The target is a molybdopterin-binding protein from Coriobacteriia.

Target sequence: MIPPVQGAAGQVLHLKGTAYDFGHRIAAIQFSLDEGEHWTTRPTEGTSDYQNVVWTLDFTPPRAGTYRMHVRSVNERGEASPQPALVEFDIR

Starting minibinder: GEDVEGYEPIAIDPNPDDPDSVVITFRNKDGEEKTRTYPKSDIEKLREKYPEFAHSVRIEPEPQ

The predicted pose of the binder on its target:
């Protein structure tokens, strides 16, 4: 886990990270702001089966408050990383 | 040596000399790198032996 990200409503916040599933290419990064009820998908283009993929995500919080985001990786078979990552945002 | 204790996998690449194998690059905390060649048939065993090879996602802290 990382420390909460500090920001302001309307500010574009830039996240990045890595993902891998050796033997299967990473096809997408997904994120949820509602504890995994709904996921938004960001495809990862041009990845290969044996790659540690660098990914980025831009998030613009609409209102002040605390946000909890879960991030997971999805391989070409539609399988998600079993341990999603968690980041919190403290937005003024 | 062949010992990768204290190293993490950072890359897997096709082996240009043998399409049935892959080359894994490892890096330790000091930035030293080693490579090891594995048959593709060993990947499932490597995932069982090294939990860090399981399907994984990480968020990096802000660079500043």
């Amino acid at each position: 886990m990382i420390p909460p990200v500090q920001g302001a409503a309307g500010q574009v916040l830039h996240l990045k990270g890595t993902a891998y599933d050796f033997g299967h290419r990473i096809a997408a990064i997904q994120f949820s702001l509602d504890e995994g009820e709904h996921w938004t998908t960001r495809p990862t283009e041009g990845t290969s089966d044996y790659q540690n993929v660098v990914w980025t995500l831009d998030f613009t919080p609409p209102r002040a408050g605390t946000y909890r985001m879960h991030v997971r990786s999805v391989n070409e078979r539609g399988e998600a990383s079993p341990q999603p990552a968690l980041v919190e945002f403290d937005i003024r | 040596g062949e010992d990768v204790e204290g190293y993490e996998p950072i890359a897997i690449d096709p082996n240009p000399d043998d399409p049935d194998s892959v080359v894994i690059t490892f890096r330790n905390k000091d930035g030293e790198e080693k490579t090891r060649t594995y048959p593709k048939s060993d990947i499932e065993k490597l995932r069982e032996k090294y939990p860090e090879f399981a399907h994984s996602v990480r968020i990096e802290p802000e660079p500043q």

Every structure and binding effect described here is a computational prediction, not a measurement.

What does Thr37→Val do in the binder's third strand?

Prediction: The mutation is tolerated. Neither residue keeps up a contact with the target, which probably explains why the hydroxyl is dispensable. Binder Arg47 gains a hydrogen bond to target His24, but the starting sequence remains the working design.

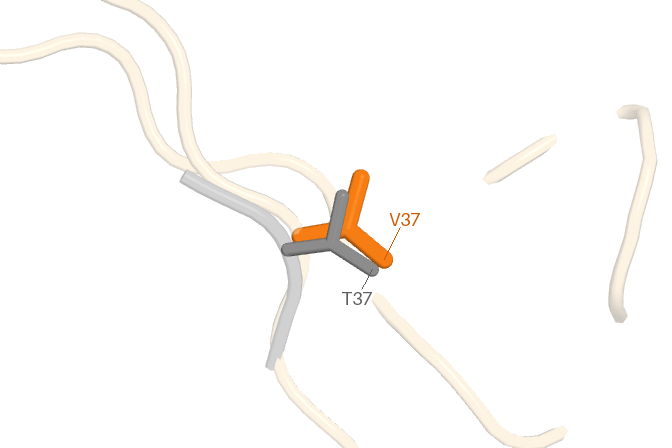
Thr37→Val, with the old binder overlaid on the new pose and no target residue in range; close-ups show old side chains in gray, new ones in orange and target residues in blue. These views use one predicted model apiece and draw its polar contacts as dashes; the text counts only contacts that most of the models share.

How does Glu60→Leu fare in the loop after the binder's fourth strand?

Prediction: Predicted affinity holds steady, and Glu60 stays. Both residues lie against target Lys16 and Gly17 and hydrogen-bond to Lys16 backbone to backbone, an interaction that needs no charged side chain.

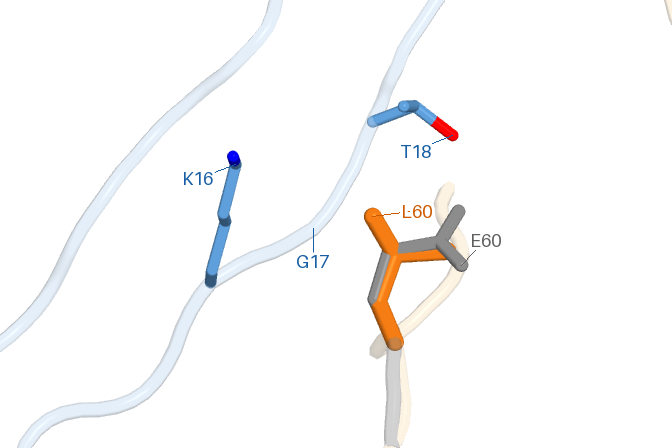
Glu60→Leu beside target Lys16, Gly17 and Thr18.

What follows from Ile12→Trp and Val22→Trp in the binder's first and second strands?

Prediction: The pair is predicted to be tolerated and is not kept. Position 12 still meets target Phe22, and position 22 target Tyr50. Trp12 adds a backbone hydrogen bond to target Asn52, but the smaller hydrophobic residues seem sufficient.

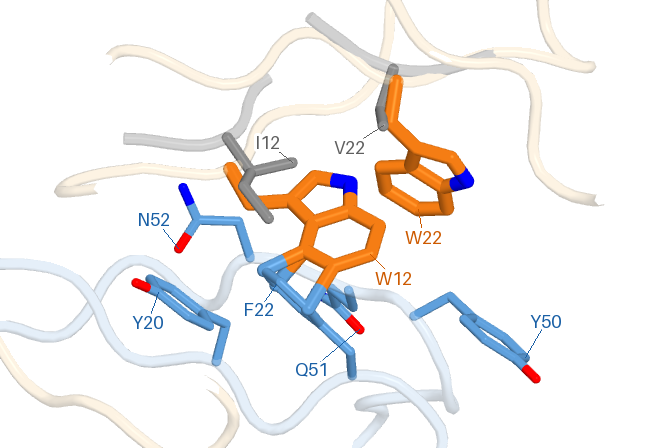
Ile12→Trp and Val22→Trp near target Phe22, Tyr50 and Asn52, with the old binder overlaid on the new pose.

What about Val22→Phe with Arg58→Asn, in the binder's fourth strand?

Prediction: Predicted binding is about the same, so neither is adopted. Binder position 22 still rests against target Tyr50. Asn58 preserves the backbone pairing with target Thr18, suggesting that the main chain is what counts there.

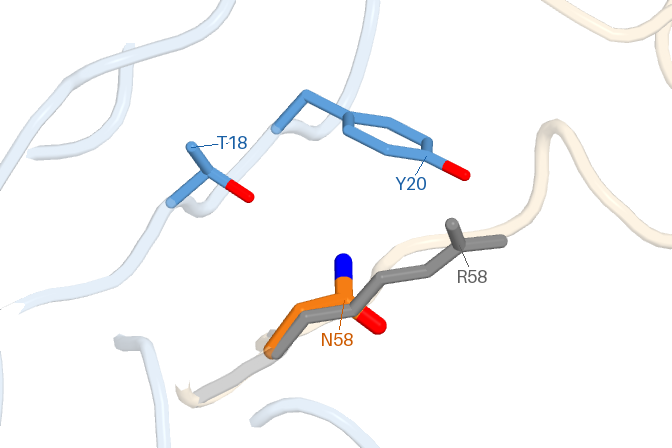
Arg58→Asn beside target Thr18 and Tyr20.

How does the binder respond to Val22→Leu with the loop mutation Phe53→Met?

Prediction: This mutant is tolerated, and the working design stands. Leu22 reaches target Phe22 as well as Tyr50. Where Phe53 only grazes target Tyr20 and Phe22, Met53 settles against Tyr20 and hydrogen-bonds to it through its backbone. Binder Ile43 loses target Tyr50, perhaps offsetting these gains.

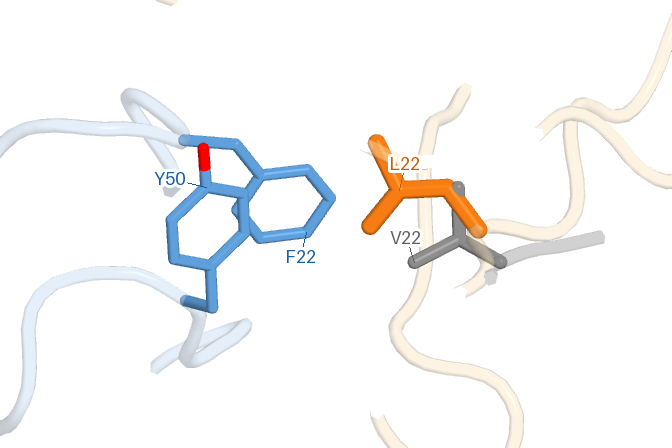
Val22→Leu near target Phe22 and Tyr50, with the old binder overlaid on the new pose.

What is the effect of Ser56→Arg in the binder's fourth strand?

Prediction: Predicted affinity hardly moves, so Ser56 stays. Either residue pairs its backbone with target Tyr20 and lies against it. Elsewhere, the binder gains contacts with target Gln51 and Asn52, while its His55 loses packing against target Ser73.

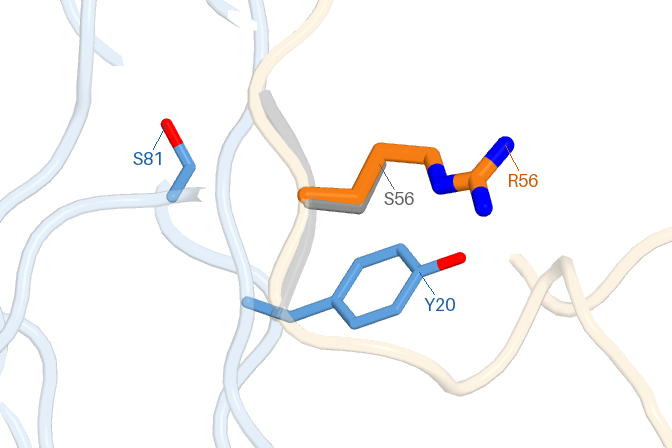
Ser56→Arg beside target Tyr20 and Ser81.

What happens with Ile12→Val and, in the binder's fourth strand, Val57→Tyr?

Prediction: The pair is predicted to diminish binding and is dropped. In the working design, Ile12 touches target Phe22, and Val57 sits among target Ala19, Trp55, Val71 and Arg72. The mutant cannot be placed reliably. Tyrosine may be too large for this pocket, though neither mutation is tested alone.

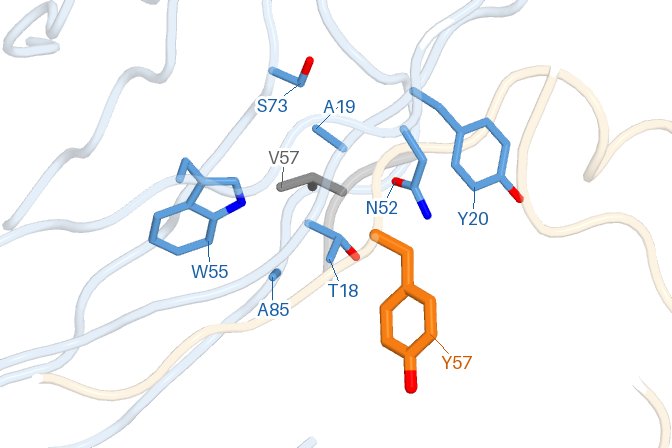
Val57→Tyr overlaid on the earlier design's pose, near target Ala19, Trp55, Ser73 and Ala85.

How do Ile12→Tyr and Ser56→Phe affect the binder?

Prediction: They are predicted to be tolerated and are not carried forward. Tyr12 keeps the contact with target Phe22, and Phe56 keeps the packing and backbone pairing with target Tyr20. Extra rings beside these aromatic residues apparently add little.

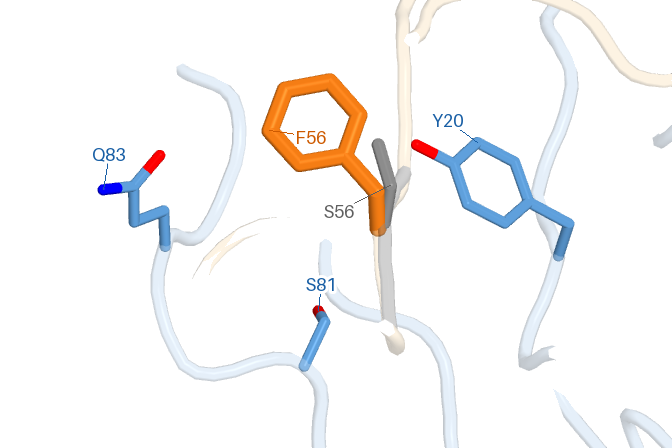
Ser56→Phe near target Tyr20, Ser81 and Gln83.

What comes of Ala11→Asn in the binder's first strand, with Glu52→Pro in the loop after its helix?

Prediction: Predicted affinity increases, and this mutant becomes the working design. Neither old residue has a lasting target contact. Asn11 now brushes target Asn52, and the Pro52 backbone hydrogen-bonds to target Tyr20. Proline may stiffen the loop usefully, but this comparison cannot divide the credit.

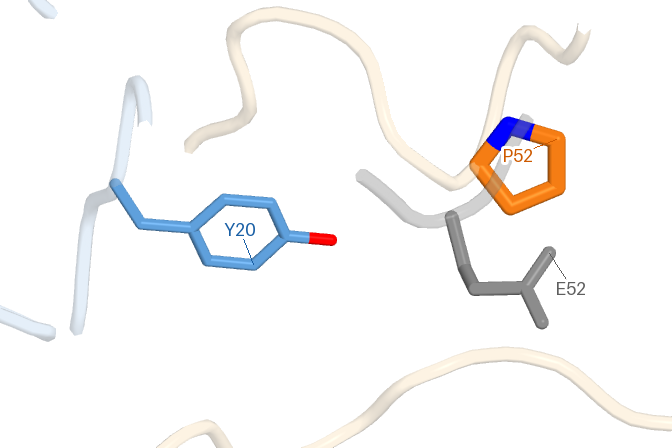
Glu52→Pro beside target Tyr20.

What does Pro51→Arg do in the same binder loop?

Prediction: It is predicted to boost binding and joins the working design. Neither residue steadily touches the target, so direct contacts do not explain the gain. The binder may settle differently: its Pro9 and Ile12 gain contacts with target Tyr20, and its Asn11 with target Asn52, while its Arg47 and Pro52 lose hydrogen bonds.

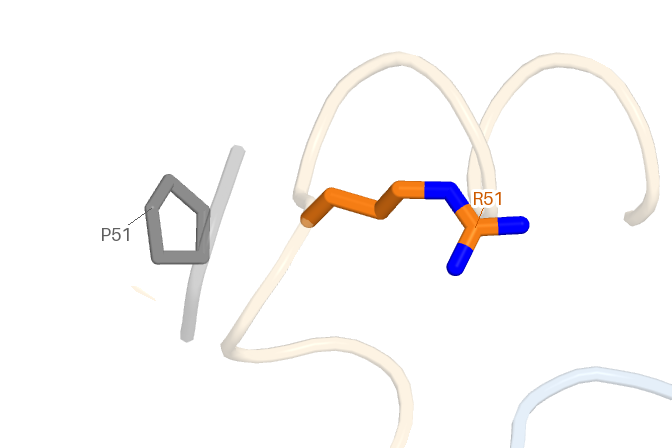
Pro51→Arg, with no target residue near enough to draw.

How do His55→Val and Val57→Met fare in the binder's fourth strand?

Prediction: Predicted affinity decreases sharply, and the pair is discarded. In the working design, His55 hydrogen-bonds to target Asp21 and Ser73 and nestles against Asn75, Ala80 and Ser81, while Val57 occupies the pocket by target Trp55. No dependable pose emerges for the mutant. Valine cannot supply histidine's side-chain hydrogen bonds, and methionine may crowd the pocket; either could be responsible.

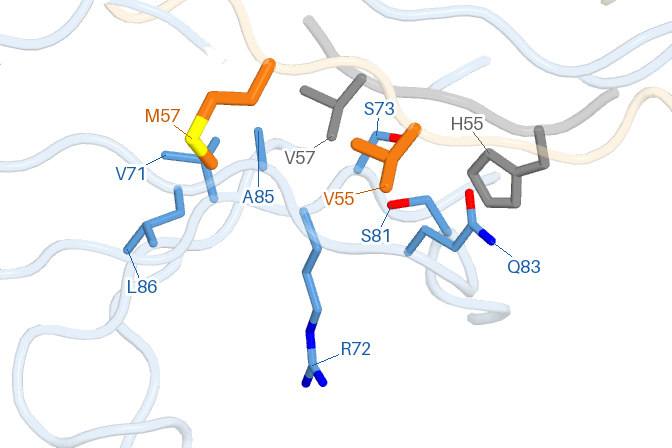
His55→Val and Val57→Met overlaid on the earlier design's pose, near target Val71, Arg72, Ser73 and Ser81.

What results from Pro14→Gly in the binder's first strand, together with Pro52→Asp?

Prediction: The pair is predicted to be severely damaging, so both prolines stay. Pro14 rests against target Gln51, and Pro52 against target Pro82 and Gln83, whereas their replacements only skim these residues. Looser packing and a more flexible backbone are plausible causes at either site.

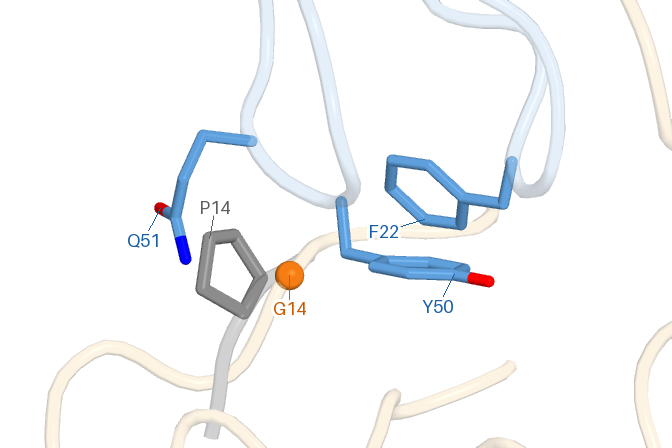
Pro14→Gly near target Phe22, Tyr50 and Gln51, with the old binder overlaid on the new pose.

What happens when Asn11→Ala restores the binder's original residue?

Prediction: The reversal is predicted to be advantageous and is kept. Asn11 packs against and hydrogen-bonds to target Asn52, while alanine only grazes target Asn52 and Tyr20, so local contacts do not explain the gain. Binder Arg47 does recover a hydrogen bond to the backbone of target Phe22. The result hints that Pro52 drove the earlier paired improvement.

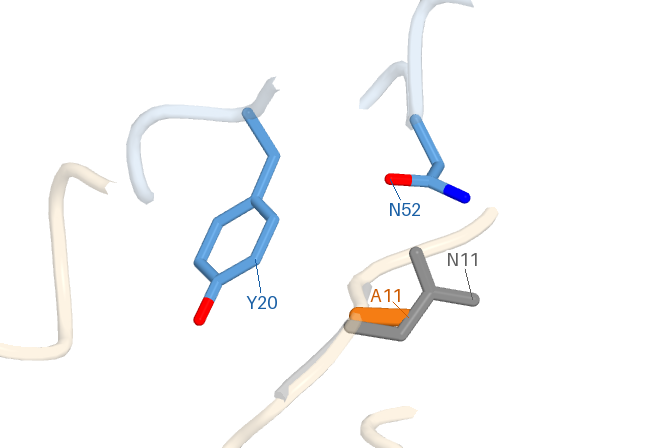
Asn11→Ala beside target Tyr20 and Asn52.

What does Ser56→Arg do alongside Glu62→Pro in the binder's tail?

Prediction: Together they are predicted to boost binding, and both enter the working design. Arg56 retains serine's contacts with target Tyr20. Pro62 lies against target Val5, where glutamate has no stable partner, and binder Tyr50 gains contact with target Phe22. Ser56→Arg alone is neutral in the starting design, making Pro62 the likelier contributor, though the background differs.

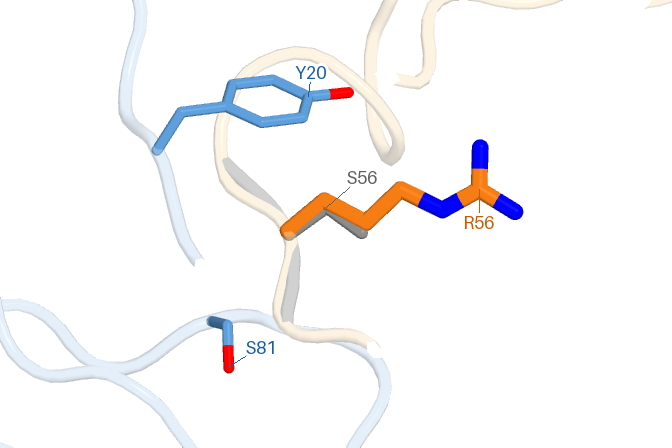
Ser56→Arg near target Tyr20 and Ser81.

How does Ala54→Phe fare, just before the binder's fourth strand?

Prediction: It is predicted to diminish binding greatly, so Ala54 stays. Phenylalanine still touches target Phe22 but loses alanine's backbone pairing with it. Binder Pro9 also loses target Tyr20 and Phe22, and binder Ile12 its backbone pairing with target Asn52. The bulky ring probably pushes these surfaces apart.

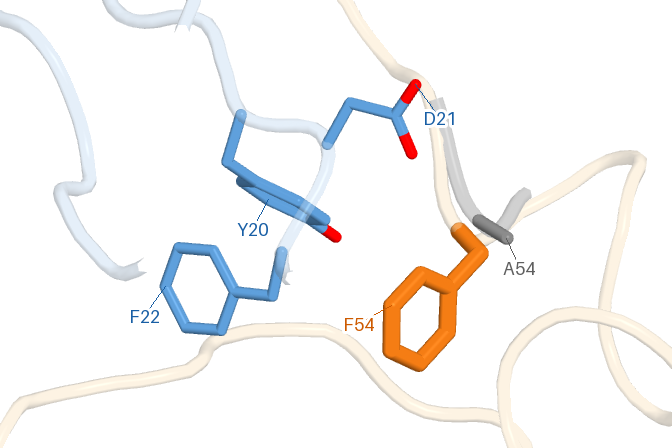
Ala54→Phe beside target Tyr20, Asp21 and Phe22.

What follows from Lys40→Ile in the binder's helix, combined with Pro52→His?

Prediction: Predicted affinity decreases, and neither is kept. Ile40 touches target Tyr50 as lysine does. His52 keeps target Pro82 but loses Gln83, and the salt bridge from binder Arg47 to target Glu79 disappears. This fits a preference for proline at 52, although Ile40 may share the blame.

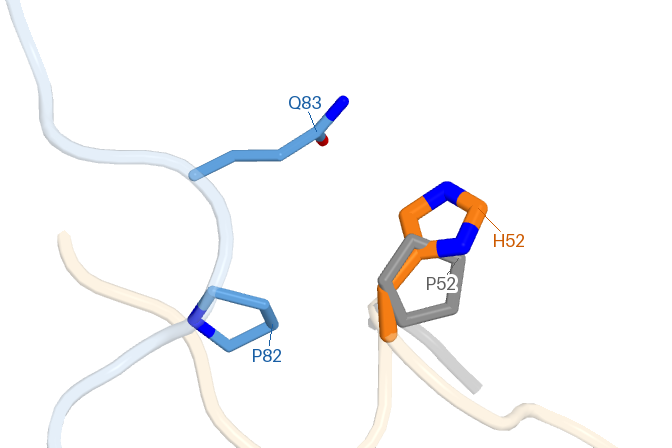
Pro52→His beside target Pro82 and Gln83.

What is the effect of Pro9→Ile in the binder's first strand, with Val57→Thr?

Prediction: This mutant is predicted to be strongly damaging and is set aside. Ile9 retains proline's contacts with target Tyr20 and Phe22. Thr57 loses target Ala19 but gains hydrogen bonds to target Ser73 and Ser81, which may not repay burying a hydroxyl in a largely hydrophobic pocket. Binder Ile12 also loses its backbone pairing with target Asn52, so a disturbed first strand could contribute.

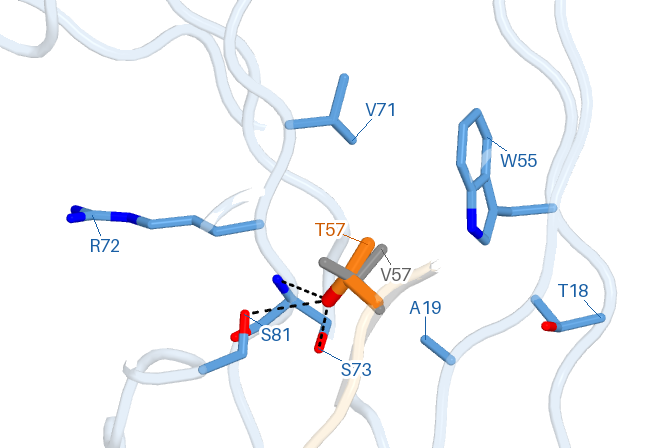
Val57→Thr among target Ala19, Trp55, Val71, Arg72, Ser73 and Ser81.

The best design overall carries Pro51→Arg, Glu52→Pro, Ser56→Arg and Glu62→Pro. It has a confidently modelled interface and is predicted to bind far better than the start.

Final sequence: GEDVEGYEPIAIDPNPDDPDSVVITFRNKDGEEKTRTYPKSDIEKLREKYRPFAHRVRIEPPPQ

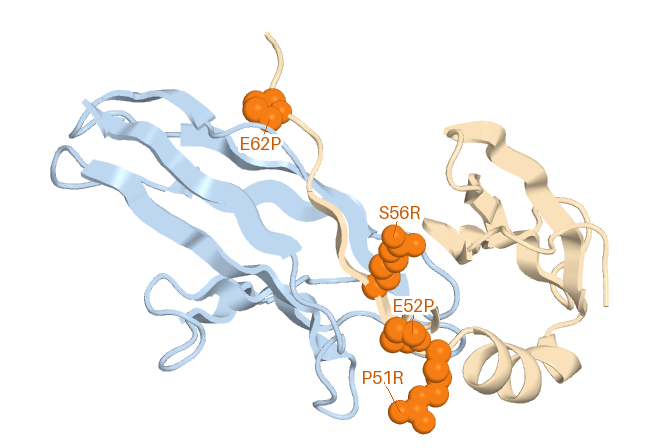
The final complex, with the target in pale blue, the binder in pale orange and side chains that differ from the start as orange spheres.

The predictions favor a binder whose backbone at positions 54, 56, 58 and 60 pairs with target Phe22, Tyr20, Thr18 and Lys16. Positions 56, 58 and 60 accept the side chains tried, while 54 appears to need a small one. Between them, polar His55 hydrogen-bonds to target Asp21 and Ser73, and compact, hydrophobic Val57 joins Ile59 against target Trp55 and Val71. Binder Pro9, Ile12, Val22 and Ile43 cover target Phe22 and Tyr50, with no evident benefit from larger residues at 12 or 22, and binder Arg47 forms salt bridges with target Asp21 and Glu79.

The predictions also favor prolines at binder positions 9, 14, 52 and 62, though this evidence, like that for 55 and 57, comes from paired mutations. They argue against removing those prolines, adding bulk at 54, giving up the hydrogen bonds of His55, or placing a large or polar side chain at 57.